Substitutions in a minibinder against a DUF882 protein

The target is a DUF882 domain-containing protein from a Geminicoccaceae bacterium: METEAAPIRIGRRALLARSPAIVAGGLIAASSASHALASPPTGPFPAGVPVPATRPASLLPPTRGVALVQPNTDERLDATYMRDGRADDGALAEINHLMRDWHTGDVIEIDQGLIDLLCTLQHYVGDGRPIEVFSAYRTKKTNDWLRRHGRATAKHSLHIEGMAVDMHIPGVRLRTVRDAARALNAGGVGYYPRSGFVHIDTGPVRYW

The starting design is a 79-residue minibinder: MSRDERLKEKILRELLKEFPKASKEEIELIEEMIEEFFEAFPGASDEAVEQFEAQLFRALKFGPVEKFYKKFKKALKAL

Structure prediction before any mutation:
Amino acid sequence: METEAAPIRIGRRALLARSPAIVAGGLIAASSASHALASPPTGPFPAGVPVPATRPASLLPPTRGVALVQPNTDERLDATYMRDGRADDGALAEINHLMRDWHTGDVIEIDQGLIDLLCTLQHYVGDGRPIEVFSAYRTKKTNDWLRRHGRATAKHSLHIEGMAVDMHIPGVRLRTVRDAARALNAGGVGYYPRSGFVHIDTGPVRYW
Amino acid sequence: MSRDERLKEKILRELLKEFPKASKEEIELIEEMIEEFFEAFPGASDEAVEQFEAQLFRALKFGPVEKFYKKFKKALKAL
Repeated sequence: METEAAPIRIGRRALLARSPAIVAGGLIAASSASHALASPPTGPFPAGVPVPATRPASLLPPTRGVALVQPNTDERLDATYMRDGRADDGALAEINHLMRDWHTGDVIEIDQGLIDLLCTLQHYVGDGRPIEVFSAYRTKKTNDWLRRHGRATAKHSLHIEGMAVDMHIPGVRLRTVRDAARALNAGGVGYYPRSGFVHIDTGPVRYW
Repeated sequence: MSRDERLKEKILRELLKEFPKASKEEIELIEEMIEEFFEAFPGASDEAVEQFEAQLFRALKFGPVEKFYKKFKKALKAL
């Protein structure tokens, strides 16, 4: 059922409008970023080819990295977490820190399969572009707050287990990221075009 | 009603539909940001409006709206 909009009764209007660009909106880069944003959806899984049911780690080289940005904290990370088939614990700790509950500061060990999913998407769909991580680990406290305030999150969210991330790759169409994630067949994929992100997890394969 | 005025109403209506439990304080910040966006960028392209709307949806989805509001005001101040 539609709710009638509240009257717009903000007190004082901002007094001055200037030439462009609002960091929050990405408007500065609207002309140039849109030209740089076109990327072909030519991942390792062409249309019509079945995706293996196994996790994508078998598709990745023995040296693996991710480039991540947390827009809520402005933190950036470029980390090589696997070198010659060996995990780099220092790099993984940096990834765990970036993907922490940014509301509370609490850190969990992020599921390795999830990190590998991000690496795969970044490499084959994002062409190395940084991934924006809007939400990853959520403490139960944060998740319960979101639920109480009607933010449409599950009581037993995989975000609480460090197995889920809400993300986008600027410069790649959101539906392209969605389709690639679905084709990997490695967990749940949720599409939130209004909010501009895709949910990816390493739980049961399911889509919404 | 102008295009910009129609968009302001639509954005707010759809935000409240998606987040019916948004607090009065959060709604006031959202309304202010909507007004200031269209004052700063009258006639903004559909793409720019969609990106701004997505940021508002994420601010409510992930809370707290106050943190996004501060970033928004800082960005406008830098214009």

All structures and binding effects described here are computed predictions, and none has been measured.

What do E31K and Q55F do to the starting design? Computed binding stays about level. Binder position 31, in helix 2, has no lasting target contact with either charge. In helix 3, Gln55 lies against target Ala24 and hydrogen-bonds to its backbone, whereas Phe55 meets target Leu27. The binder shifts, bringing its Phe37 against target Pro20, so nonpolar contacts may offset the lost bond. The starting design remains the parent sequence.

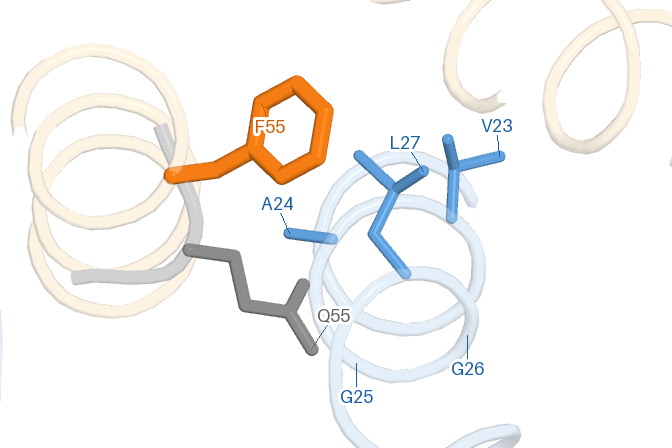
Q55F near target Ala24 and Leu27, with the old side chain in gray, the new one in orange and target residues in blue. Throughout, dashed lines are the polar contacts of just the one model drawn; only those that persist from model to model count as bonds in the text.

How do K67R and F72L fare in helix 4? The modelled interaction is much the same, and neither is kept. Arg67 preserves the lysine's hydrogen bond to the target's Asn72 backbone and also reaches target Trp102, while binder position 72 makes no regular contact either way. As the pose moves, binder Lys61 loses its bond to the target's Ala152 backbone, perhaps cancelling any gain.

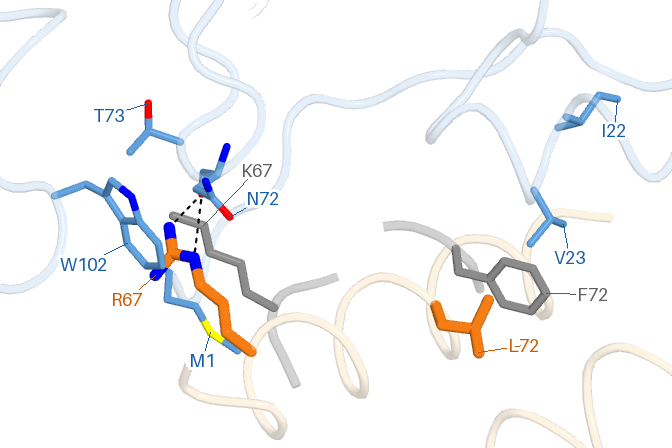
K67R and F72L with target residues including Asn72 and Trp102.

What about L16V with A75F? Predicted binding hardly changes, so the parent sequence stands. Binder position 16, in helix 1, stays out of the interface. In helix 4, Phe75 reaches target Ile22 and Val23, which alanine does not. The binder repositions, its Gln51 meeting target Ile28 and its Gln55 losing the bond to Ala24. Extra hydrophobic contact here brings no net benefit.

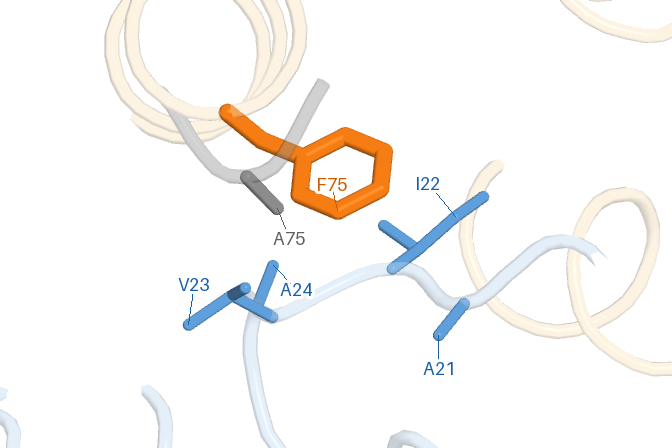
A75F beside target Ile22 and Val23.

What happens with E32M and F62V? Computed binding falls sharply, with no reliable pose, and both are dropped. In the parent sequence, Glu32 has no lasting target contact, but Phe62 in helix 3 rests against target Phe134, Ser135, Asp166 and Phe197 and bonds to His103 through its backbone. Valine is short and less suited to helices, so it may fill this site poorly, though its effect is not isolated.

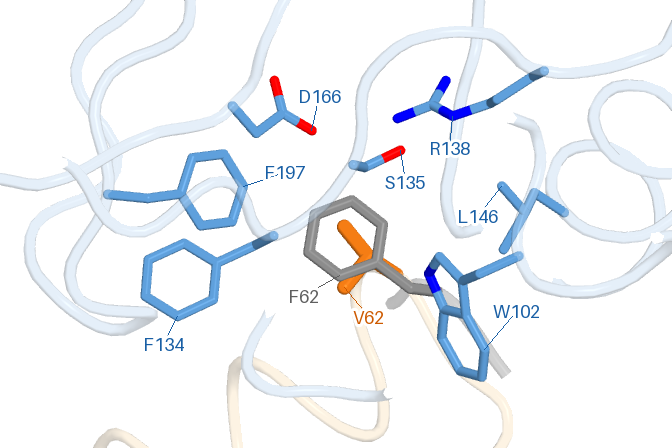
F62V among target residues including Phe134, Ser135, Asp166 and Phe197.

How does a design with E26Q, F57Y and L79M compare? The modelled interaction is far weaker, and the binder cannot be placed with confidence. In the parent sequence, Glu26 in helix 2 forms a salt bridge with target Arg151, Phe57 in helix 3 lies against target Arg194 and Ser195, and terminal Leu79 only grazes target Arg18. Neutral glutamine cannot supply that salt bridge, which is one possible cause. All three are discarded.

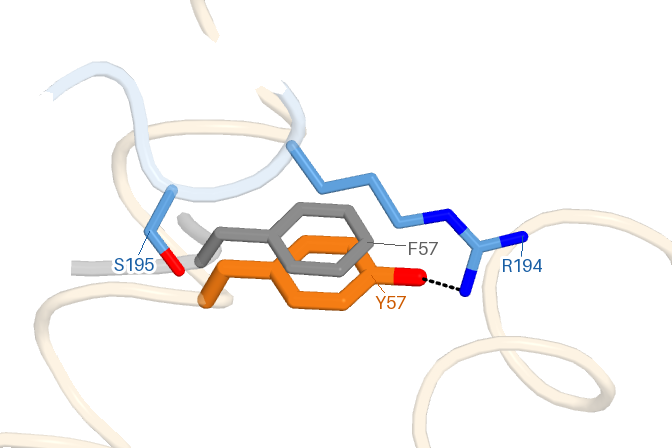
F57Y beside target Arg194 and Ser195.

What follows from E26I and F37I in helix 2? Computed binding goes down steeply, and the parent sequence stays. Ile26 gives up the salt bridge with target Arg151. In the shifted pose, Ile37 gains target Pro20 and Val23, while binder Gln51 and Lys71 meet target Ala21 and Leu27. Both designs that remove Glu26 suffer despite different accompanying substitutions, suggesting that its charge matters.

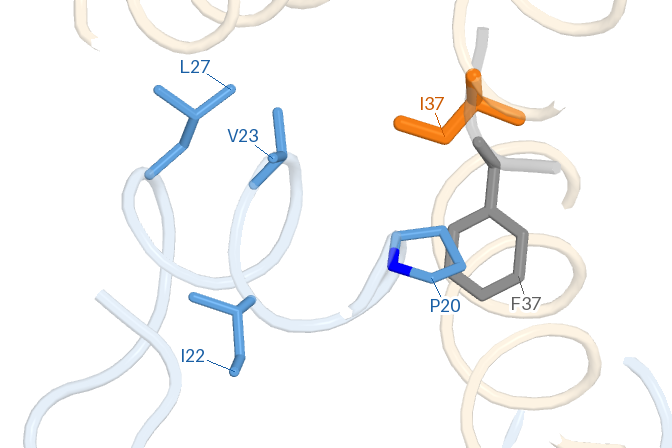
F37I near target Pro20 and Val23.

What is the effect of E35L and E39Q? Predicted binding is essentially unchanged, and neither is adopted. These helix 2 positions make no sustained target contact before or after, which probably explains why their negative charges are dispensable.

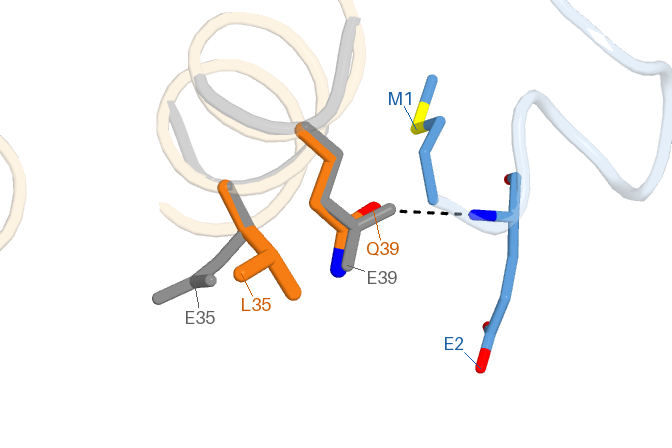
E35L and E39Q with target Met1 and Glu2, the old binder superimposed on the new pose.

What comes of P64A and K67L? The modelled interaction gets stronger, and this design becomes the parent sequence. At the start of helix 4, Ala64 keeps proline's contact with target Trp102. The pose adjusts, and Leu67 lies against the same tryptophan in place of lysine's hydrogen bond to Asn72. Nonpolar side chains suit an indole ring, but Arg67 also reaches it without a gain, so that contact alone may not explain the result.

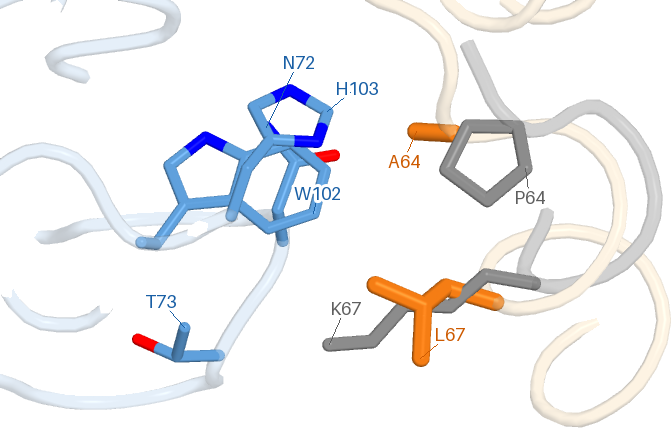
P64A and K67L near target Asn72 and Trp102.

How does this parent sequence respond to E18D and A64L? Computed binding goes down, so both are left behind. In helix 1, Asp18 retains the salt bridge that Glu18 makes with target Arg194 in this parent. Leu64 touches target His103 as well as Trp102, and the pose moves. With no contact lost at either position, the cause is unclear, though leucine's bulk could disturb the fit.

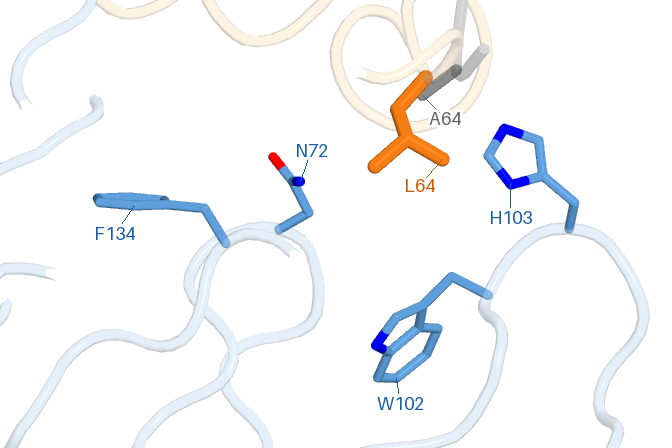
A64L beside target Trp102 and His103.

What do Q55F, F57Y and K61A do in helix 3? They weaken the modelled interaction and are not kept. Phe55 loses glutamine's contacts with target Leu27 and Ile28, while Tyr57 keeps its neighbors and adds a hydrogen bond to target Arg194. Lys61 touches target Phe197 and bonds to the backbones of Arg151 and Ala152, but Ala61 merely brushes Leu146 and Arg151.

The binder also shifts: its Phe72 gains target Val23, but its Ala44, Arg58 and Leu79 lose Pro20, Phe197 and Val23, respectively. Since Q55F appears earlier in a neutral pair, the shortened side chain at 61 is a plausible cause, although Tyr57 cannot be excluded.

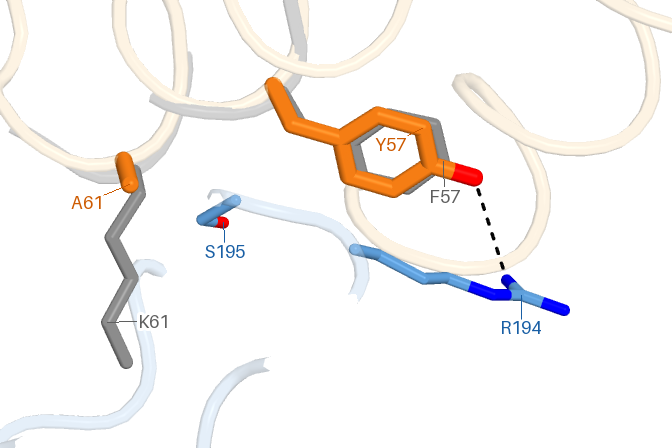
F57Y and K61A with target Arg194 and Ser195, the old binder overlaid on the new pose.

What about the neighboring substitutions K61H and F62L? Computed binding goes up, and both enter the parent sequence. His61 gives up lysine's bonds to the target backbone, but its ring lies against target Tyr192, Ser195 and Phe197 and hydrogen-bonds to Ser195. Leu62 keeps target Phe134, Ser135 and Phe197, losing Asp166 and the backbone bond to His103.

Elsewhere, binder Glu26 gains target Trp145, Glu53 pairs with target Arg194, and Phe57 leaves Ser195. Histidine seems suited to this aromatic yet polar patch, and leucine may reach where valine cannot, but their contributions are not separated.

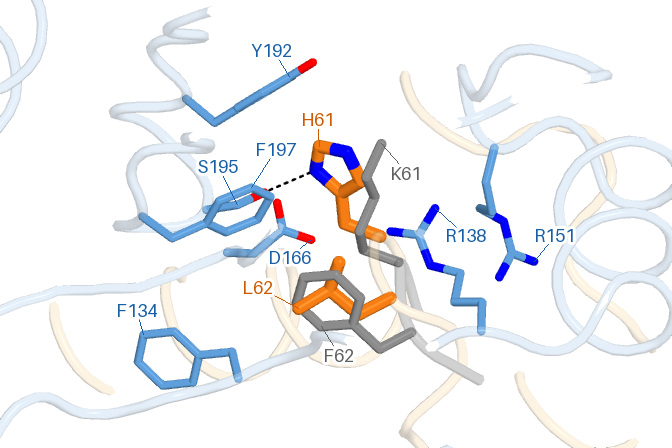
K61H and F62L among target residues including Phe134, Tyr192, Ser195 and Phe197.

How do F41L, Q51Y and L67P fare? The modelled interaction strengthens, and all three are carried forward. Leu41, in a loop, loses phenylalanine's contacts with target Ser19, Pro20 and Val23, and Tyr51 in helix 3 loses glutamine's contact with target Ile28. Pro67 touches target Asn72 and Trp102, as leucine does. The pose shifts and binder Leu79 leaves Val23. These contacts do not explain the gain, but they suggest that this hydrophobic stretch of the target is not essential.

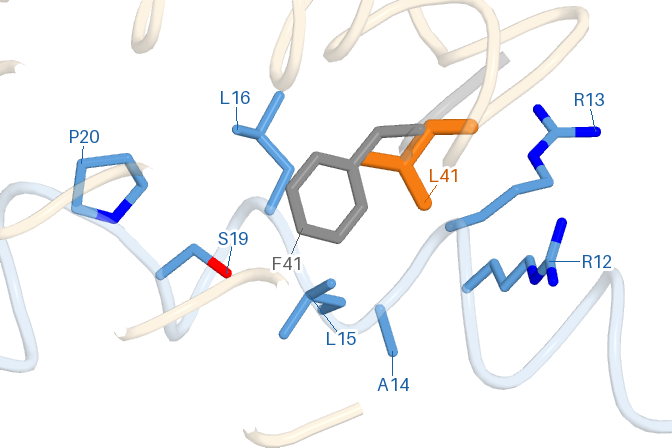
F41L near target Ser19 and Pro20.

What happens with A64V and A75K in helix 4? Predicted binding drops a long way, and the parent sequence is retained. Val64 touches target Asn72 instead of Trp102. Ala75 only skims target Ser19 and Pro20, whereas Lys75 meets Gly26 and bonds to its backbone. Binder Tyr51 gains target Ile28 in the altered pose. Alongside the Leu64 design, this hints that position 64 needs to stay compact, though Lys75 may contribute.

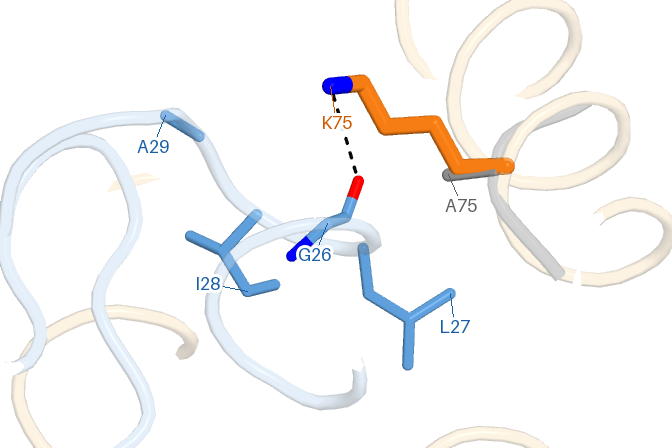
A75K near target Gly26, with the old binder laid over the new pose.

What do the charge changes F19E, F37K and E53K bring? The modelled interaction becomes much weaker, and none is kept. Glu19, in a loop, keeps touching target Arg151 and adds a salt bridge to it, while position 37 stays out of contact. Lys53 in helix 3 loses glutamate's salt bridge with target Arg194. The binder moves: its Leu60 gains side contact with Arg151, but Glu14 also loses Arg194 and His61 loses Ser195. Placing a positive charge near Arg194 plausibly unsettles this whole patch.

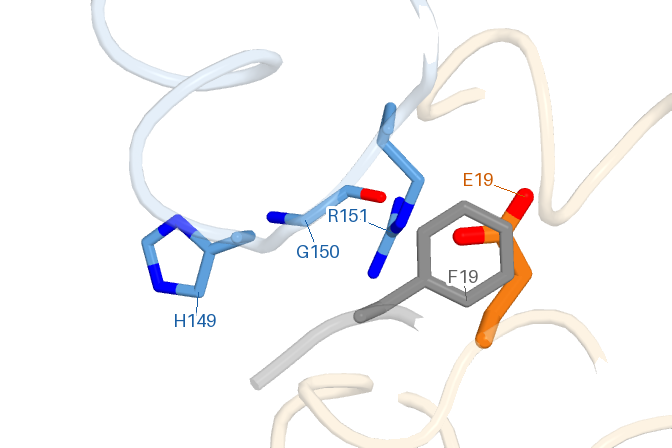
F19E beside target His149, Gly150 and Arg151.

How do the loop substitutions F19L, A22K and G63R compare? Computed binding goes far down, no dependable pose emerges, and all are dropped. In the parent sequence, Phe19 rests on target Arg151, Ala22 grazes His149 and Arg151, and Gly63 bonds through its backbone to His103. Added positive charge near Arg151, or a large side chain in the turn between helices 3 and 4, could be responsible.

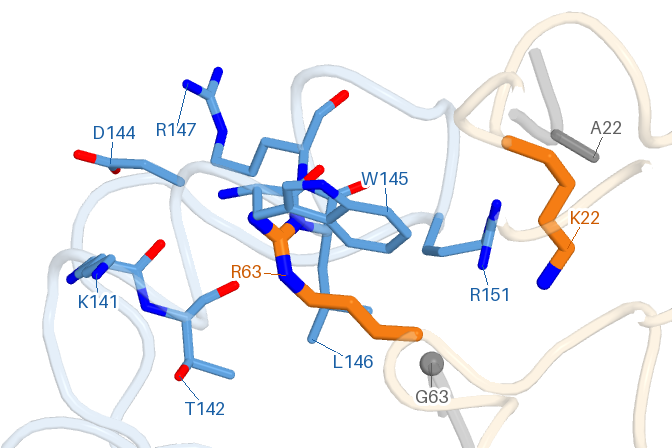
A22K and G63R with target residues including Trp145 and Arg151, the variant placed on the earlier design's pose.

What results from E14I and A48Y? The modelled interaction gets weaker, so the parent sequence stays. In helix 1, Ile14 can only brush target Arg194, where glutamate forms a salt bridge. Tyr48 in helix 3 adds just a glancing contact with target Pro7, and binder Phe19 loses Arg151 as the pose shifts. The missing salt bridge is a likely contributor.

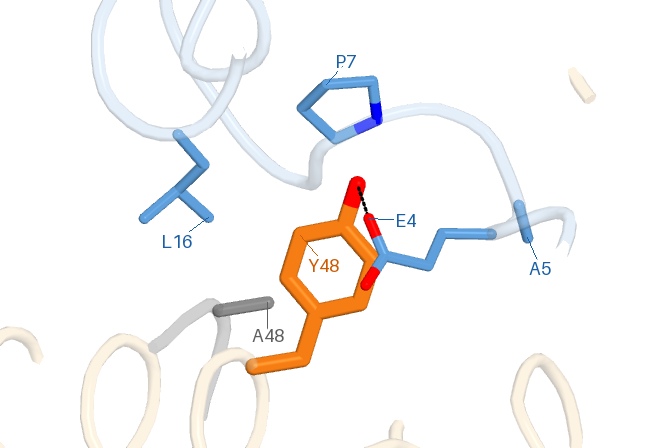
A48Y near target Pro7.

The best design overall carries F41L, Q51Y, K61H, F62L, P64A and K67P. Its predicted binding is far stronger than the starting design's, and its interface is modelled with confidence.

Its sequence is: MSRDERLKEKILRELLKEFPKASKEEIELIEEMIEEFFEALPGASDEAVEYFEAQLFRALHLGAVEPFYKKFKKALKAL

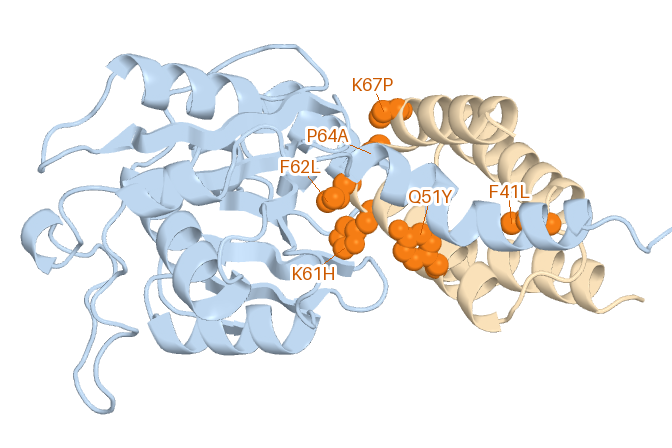
The final complex, with the target in pale blue, the binder in pale orange and side chains that differ from the start as orange spheres.

What does this target want from a binder? The predictions favor acidic side chains facing its arginines: binder Glu14 and Glu53 at Arg194, and Glu26 at Arg151. Binder Phe19 and Phe57 lie against those arginines, and the Leu60 backbone bonds to Arg151. The target patch of Phe134, Tyr192, Ser195 and Phe197 is best served by binder Arg58, a hydrogen-bonding ring such as His61, and a sizeable hydrophobic residue such as Leu62. Beyond it, the predictions favor Gly63 bonding to target His103, compact nonpolar Ala64 and Pro67 against Trp102, and Lys71 pairing with target Asp74.

They disfavor designs that remove those acids, shrink 61 to alanine or 62 to valine, put tyrosine at 57 or arginine at 63, or place valine or leucine at 64. Adding hydrophobic contact along target residues 19 to 28 offers no consistent predicted gain. Because every design combines substitutions, each preference for a single position remains an inference.